The target is Stress responsive A/B Barrel Domain protein, from Actinomycetes.

Target sequence: MIYHGIRFTIRPDVSRTEAEAVLERMLEGCRRMVPSRTGVLGRDFGGEYEYGAVAVFEDLESYERMLNDPAYLEVDLIGLPLVDKFTSFDITDDPDPEFGAKLAEIHRRRWDKLPDLTRLVANLDEYTDSAAAGPVREPTAFGGQPAAARSGSSPSAAG

Starting minibinder: GFEEAMEKALELEEKLKREHPDVEHIKVAAFRDKTEEGIKIGYLVYDLGELKEYPEEEFLKLLNQ

The two are predicted to dock like this:
């Protein structure tokens, strides 16, 4: 299982009415993404962010299918121009020691297909994602599953 | 300003939806483009399966055609 989350703030020069309208359009876009049926988009508490979303995926194949869905791109295009700070994270119980590298490769392939989308990210005041954090260095035999051979480290990519 | 740019983005989006009624996913976004010379308006147009960036001058030509 993969829990994909985002946390963000809305720019202070955006009115509360406009922010609410954007969030409703983002929620409508999220409803069109079938793999995210157990997801939520709402208010965020306990940190520097104001809003967030979580979606649940069974595996990396369904995760990549969601990222490449045009409906997901529409949500990015609705929301990112109004965002001030953004972070994403991925939490998994998959014991694959190469999971982090495979996740980073999924994001890299998306950026290669959509180079103009990076323009929105480059204009954020603060941006981090799970691919930028780099892979976990020490694979483990978590949950009794066999550990894969150690993969090499890869550099983090920003923006 | 940027509010005006967002309105123009919606205007083009609606125009493209009328022109390409069989295209399922059409979206137009305005964004603040941070350049060495300051903040400028840019646009992204997703239509016909392609995402393309337009500077404001080229965008306005597209909107008015």
């Amino acid at each position: 299982m993969i829990y994909h989350g985002i946390r963000f703030t809305i720019r202070p020069d955006v009115s509360r009415t406009e922010a609410e309208a954007v969030l409703e359009r983002m929620l409508e876009g999220c409803r069109r993404m079938v793999p995210s049926r157990t997801g939520v988009l709402g208010r965020d508490f306990g940190g520097e962010y104001e809003y967030g979303a979580v979606a649940v995926f069974e595996d990396l194949e369904s995760y990549e299918r969601m990222l490449n869905d045009p409906a997901y791109l529409e949500v990015d295009l609705i929301g990112l121009p109004l965002v001030d700070k953004f972070t994403s994270f991925d939490i998994t119980d998959d014991p694959d020691p190469e999971f982090g590298a495979k996740l980073a490769e999924i994001h890299r392939r998306r950026w290669d297909k959509l180079p103009d989308l990076t323009r929105l990210v480059a204009n954020l005041d603060e941006y981090t994602d799970s691919a930028a954090a780099g892979p976990v260095r020490e694979p483990t035999a978590f949950g009794g599953q066999p550990a894969a051979a150690r993969s090499g480290s890869s550099p983090s990519a920003a923006g | 300003g940027f509010e005006e740019a967002m309105e123009k983005a919606l205007e083009l989006e609606e125009k493209l939806k009328r022109e390409h009624p069989d295209v399922e996913h059409i979206k137009v976004a305005a964004f603040r483009d941070k350049t060495e010379e300051g903040i400028k308006i840019g646009y992204l147009v997703y239509d016909l399966g392609e995402l393309k960036e337009y500077p404001e001058e080229e965008f306005l030509k597209l909107l008015n055609q």

All structures here are modeled, so read every effect on binding as a prediction, not a measurement.

Problem: The binder's Arg32 forms a salt bridge with target Asp13, and its Leu44 rests against target Leu77, Asp116 and Leu120. What does R32I+L44F do?

Solution: It is predicted to weaken binding greatly, and no reliable complex emerges. Losing the salt bridge or crowding the leucines with a ring could be responsible.

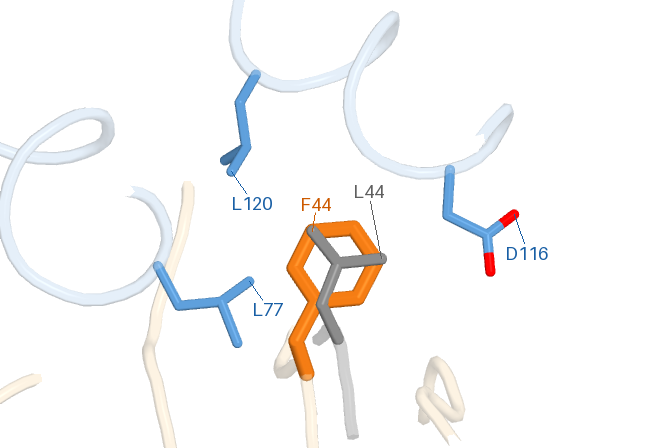
L44F beside target Leu77, Asp116 and Leu120, with the old side chain gray, the new orange and target residues blue. Only one of the repeated predictions is pictured each time, with dashes for its possible hydrogen bonds; the text goes by what most predictions agree on, which may be fewer bonds.

Problem: Binder Leu51 touches target Leu77, Leu114, Asp116 and Leu117, while binder Glu53 pairs with target Arg119. How does L51V+E53A fare?

Solution: It comes out behind in the prediction. Valine reaches only target Leu73 and Leu114, and alanine keeps a backbone hydrogen bond to target Asp116 but loses the salt bridge. Either shortening may be costly.

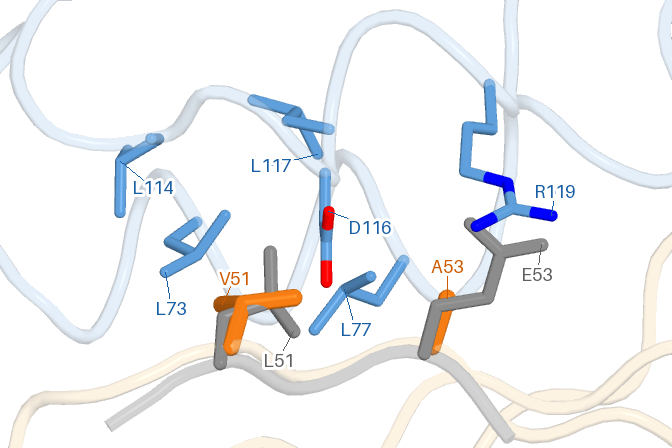
L51V+E53A with target Leu73, Leu77, Leu114, Asp116, Leu117 and Arg119.

Problem: Binder Ala30 grazes target Pro81, and binder Leu51 sits among the target's leucines. What about A30M+L51I?

Solution: This variant is expected to be a much weaker binder. Methionine settles against target Pro81, but isoleucine trades target Leu77 and Leu117 for Leu73. Branching near the backbone may suit this spot poorly.

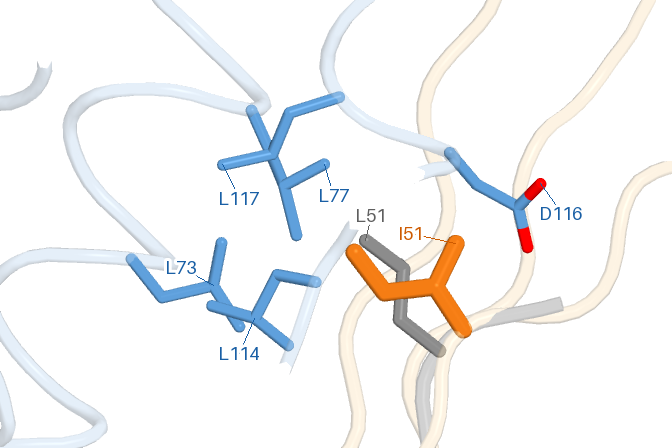
L51I among target Leu73, Leu77, Leu114 and Leu117.

Problem: Binder Met6 touches target Glu18, and binder Lys27 lies along target Glu74, Leu77 and Ile78. What follows from M6F+K27I?

Solution: The pair is predicted to diminish binding. Phenylalanine adds target Val22, but isoleucine loses target Ile78, and binder His25 loses its hydrogen bond to target Glu74. Those losses plausibly outweigh the gain.

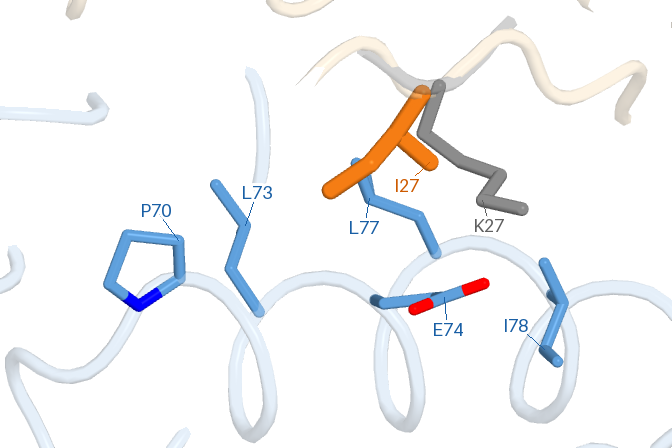
K27I near target Glu74, Leu77 and Ile78.

Problem: Binder Lys34 hydrogen-bonds to target Asn123 and pairs with target Asp125, while binder Met6 meets target Glu18. How does M6L+K34Q compare?

Solution: It is predicted to weaken binding. Glutamine holds no lasting contact, and leucine only brushes target Glu18 and Leu82. The missing polar links are a likely cause, though either edit could contribute.

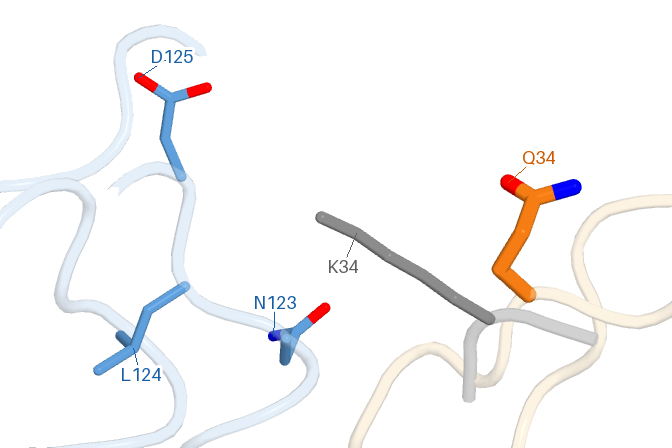
K34Q with target Asn123, Leu124 and Asp125.

Problem: The binder's Lys27 and Leu51 both touch target Leu77. What happens with K27R+L51V?

Solution: The variant comes out far behind in the prediction. Arginine gains a salt bridge to target Glu74 but approaches the target's own Arg25 and Arg32, while valine scarcely reaches the target. Charge repulsion and lost hydrophobic packing may both matter.

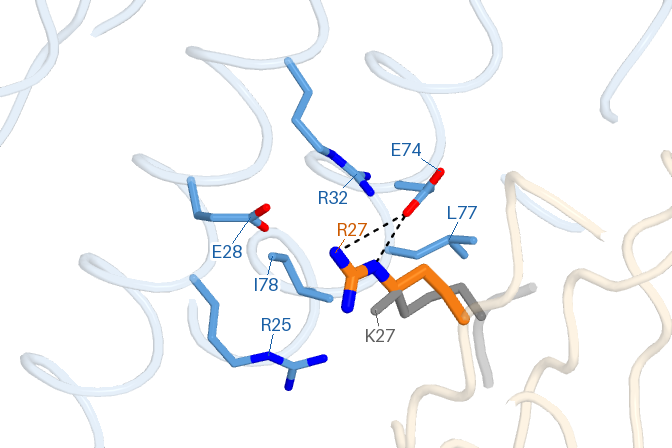
K27R with target Arg25, Arg32, Glu74, Leu77 and Ile78.

Problem: Binder Phe2 leans on target Leu82, and binder Glu24 skims target Glu74. What does F2Y+E24T bring?

Solution: It is predicted to diminish binding sharply, leaving the binder's placement uncertain. Tyrosine's hydroxyl might be unwelcome beside a leucine, but there are no dependable contacts to check.

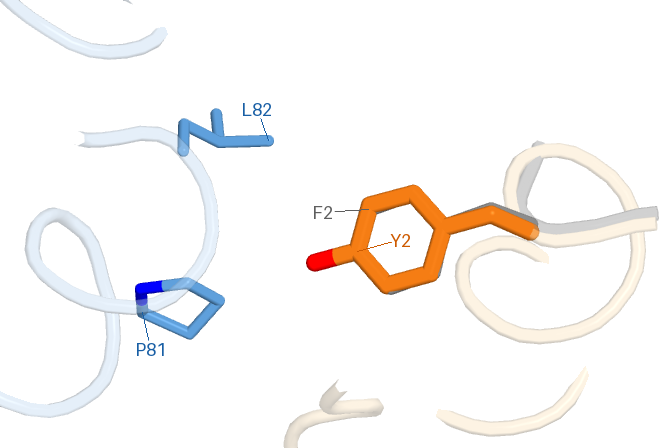
F2Y, laid onto the earlier design's pose, near target Pro81 and Leu82.

Problem: Binder Leu48 sits in a loop without steady target contact. Binder Glu53 pairs with target Arg119 but lies near the negative target Asp116. How does L48K+E53Y fare?

Solution: It is predicted to strengthen binding, and both edits carry forward. Tyrosine lies against both target residues and keeps the backbone hydrogen bond to Asp116. Binder Phe31 gains target Pro81, while binder Lys48 stays free. Replacing repulsion with a broad ring may help, offering surface that alanine lacked, but neither edit is tested alone.

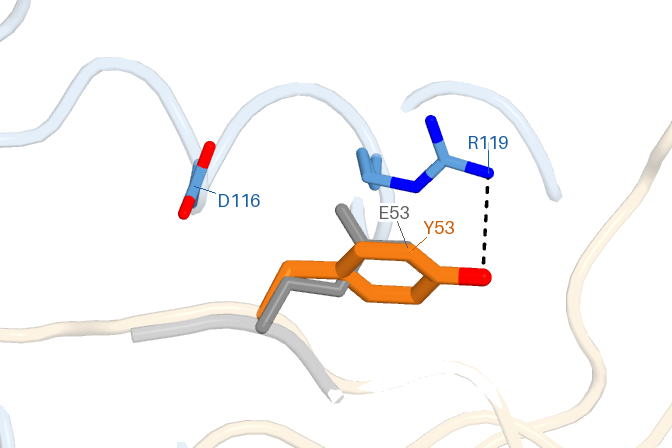
E53Y beside target Asp116 and Arg119.

Problem: Neither Glu7 in the binder's first helix nor Asp47 in its second strand steadily touches the target. What does E7K+D47H do?

Solution: It comes out ahead in the prediction and becomes the best design so far, the base for what follows. Neither new residue holds a contact, although binder Ile39 now meets target Asn123. The contacts do not readily explain the gain; reduced negative charge is one possibility.

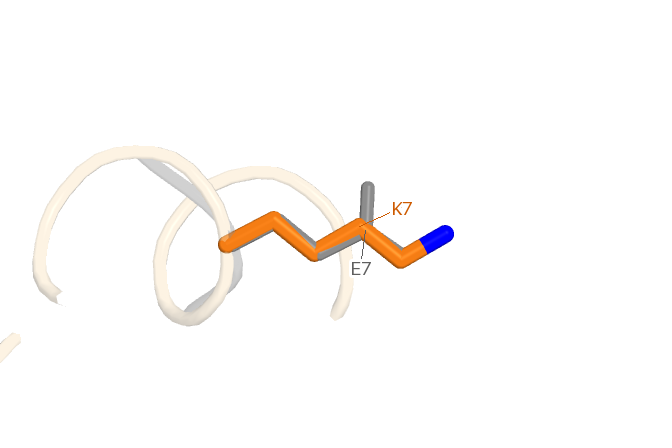
E7K, with no target residue close enough to draw.

Problem: Binder His25 touches target Pro70 and Ala71 and hydrogen-bonds to target Glu74. Binder Arg32 pairs with target Asp13. What about H25T+R32K?

Solution: Expect a much weaker binder than the best design so far. Lysine preserves the salt bridge, whereas threonine retains only target Pro70. That points toward the loss of histidine as the likelier cause.

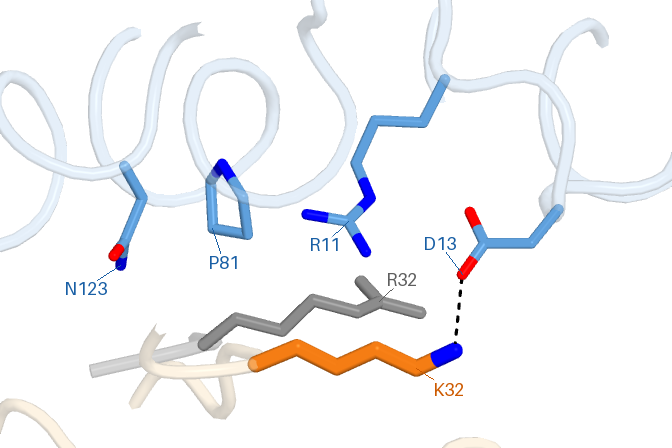
R32K with target Arg11, Asp13, Pro81 and Asn123.

Problem: Binder His25 reaches from its loop to target Glu74, and binder Ala29 sits against target Leu77. How does H25Q+A29N compare?

Solution: It falls far behind in the prediction, with no trustworthy binding position. Glutamine may not replace the ring's packing, and asparagine may be too large or polar beside the leucine.

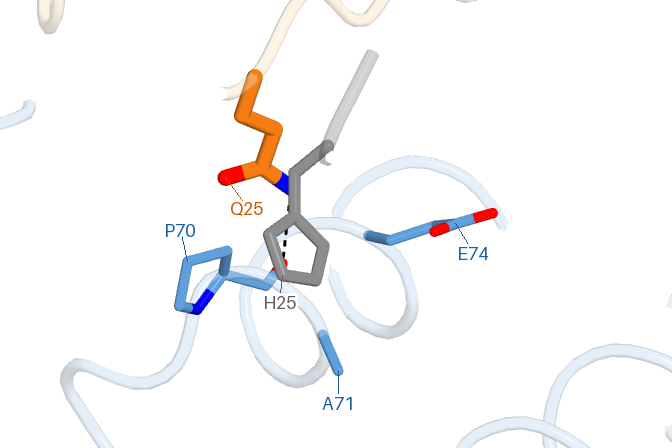
H25Q near target Pro70, Ala71 and Glu74.

Problem: Binder Phe31 spans target Pro81, Arg119 and Leu120, while binder Ile39 touches target Asn123. What comes of F31A+I39K?

Solution: These edits are predicted to weaken binding substantially. Alanine just grazes target Leu120, and lysine finds no steady partner. Removing the ring probably leaves a gap that new contacts elsewhere cannot offset.

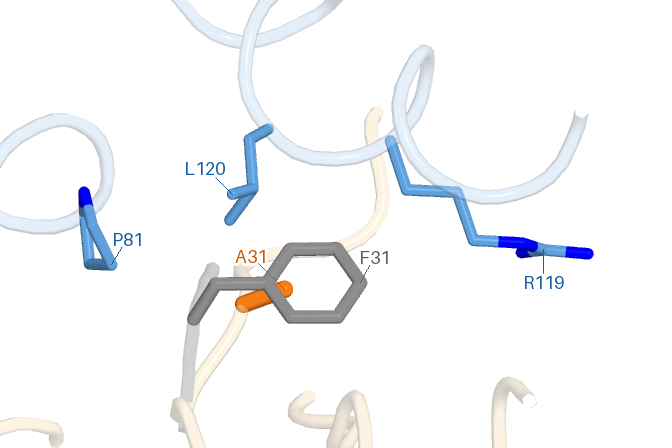
F31A with target Pro81, Arg119 and Leu120.

Problem: Binder Arg32 meets target Arg11 and Asp13, and binder Leu44 meets target Leu77, Asp116 and Leu120. What does R32N+L44E do?

Solution: It is predicted to diminish binding severely, and the model cannot place the binder reliably. A likely reason is that glutamate brings negative charge among leucines and beside an aspartate, while asparagine cannot form the salt bridge.

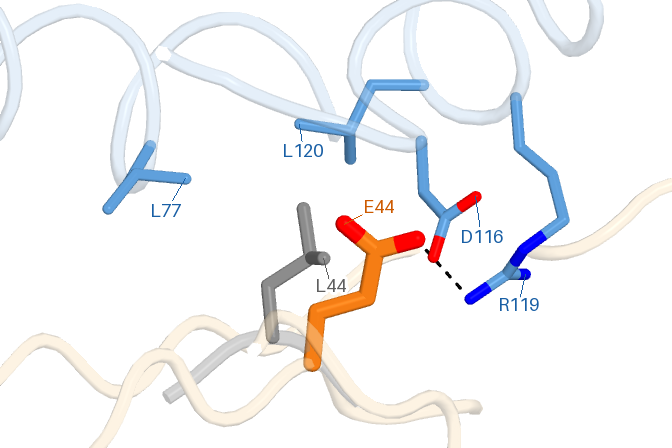
L44E among target Leu77, Asp116, Arg119 and Leu120.

Problem: Binder Asp33 forms a salt bridge with target Arg119, which binder Tyr53 also touches. How does D33P+Y53R fare?

Solution: The variant is expected to be a far weaker binder, with no convincing complex. Proline removes a charge partner and may distort the strand, while the new arginine could repel target Arg119.

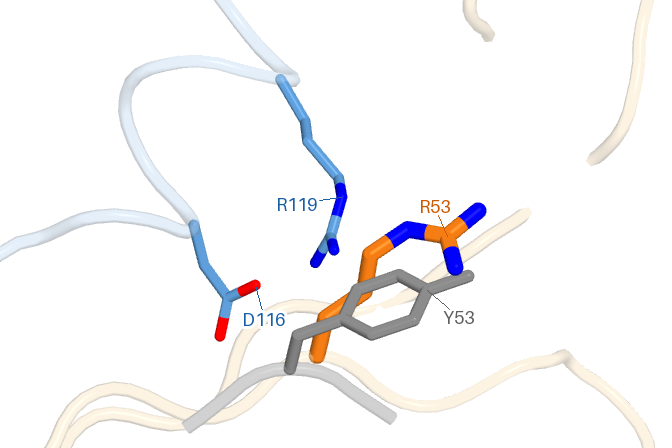
Y53R beside target Asp116 and Arg119.

Problem: Binder Tyr46 covers target Pro70 and Leu73, and binder Lys52 brushes target Asp116. What happens with Y46V+K52R?

Solution: The prediction puts it far behind. Valine keeps only target Pro70, arginine remains marginal, and binder Leu51 loses target Leu77. The smaller side chain at 46 probably covers too little hydrophobic surface.

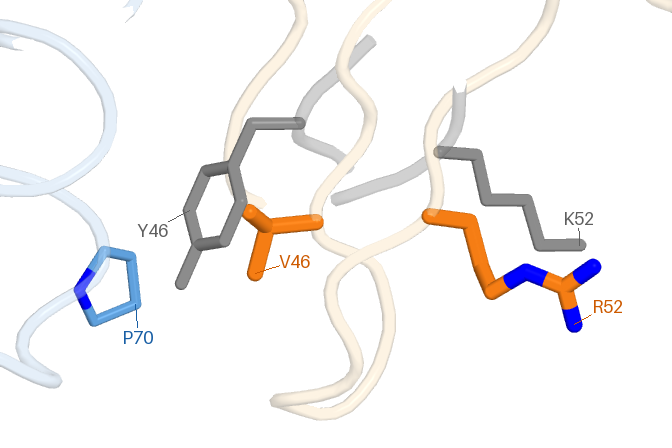
Y46V+K52R with target Pro70, the old binder laid onto the new pose.

Problem: Binder Phe2 now only skims target Pro81 and Leu82, while binder Phe31 rests on target Pro81, Arg119 and Leu120. What about F2V+F31D?

Solution: This pair is predicted to weaken binding greatly, and no dependable arrangement results. Aspartate probably suits the largely nonpolar patch poorly, although the valine may contribute too.

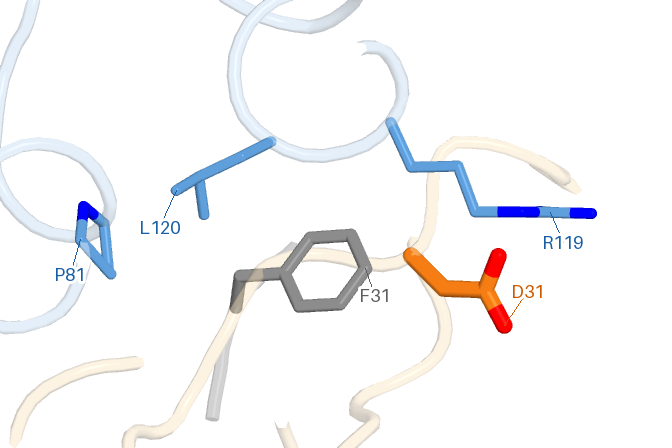
F31D, laid onto the earlier design's pose, with target Pro81, Arg119 and Leu120.

The best design overall carries E7K+D47H+L48K+E53Y: GFEEAMKKALELEEKLKREHPDVEHIKVAAFRDKTEEGIKIGYLVYHKGELKYYPEEEFLKLLNQ

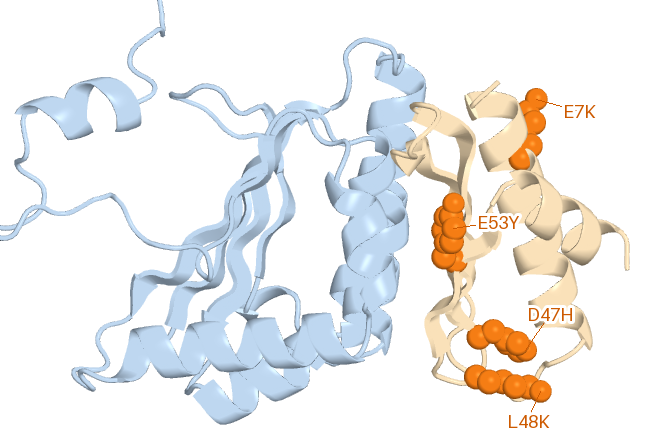
The final complex, target pale blue and binder pale orange, with side chains changed from the start as orange spheres.

The predictions favor a binder whose strands cover the target's leucine-rich surface: small Ala29, leucines at 44 and 51, and aromatic rings at 31 and 46. Binder Tyr53 appears to suit target Asp116 and Arg119. Around this core, they favor binder His25 and Lys27 beside target Glu74, a positive residue at binder position 32 for target Asp13, and binder Asp33 for target Arg119. Less negative charge away from the interface may also help.

They disfavor shrinking those rings, placing valine or isoleucine at 51, adding bulk at 44, and putting polar or acidic groups against the target's leucines. Because every variant pairs two edits, each preference for a single position remains an inference.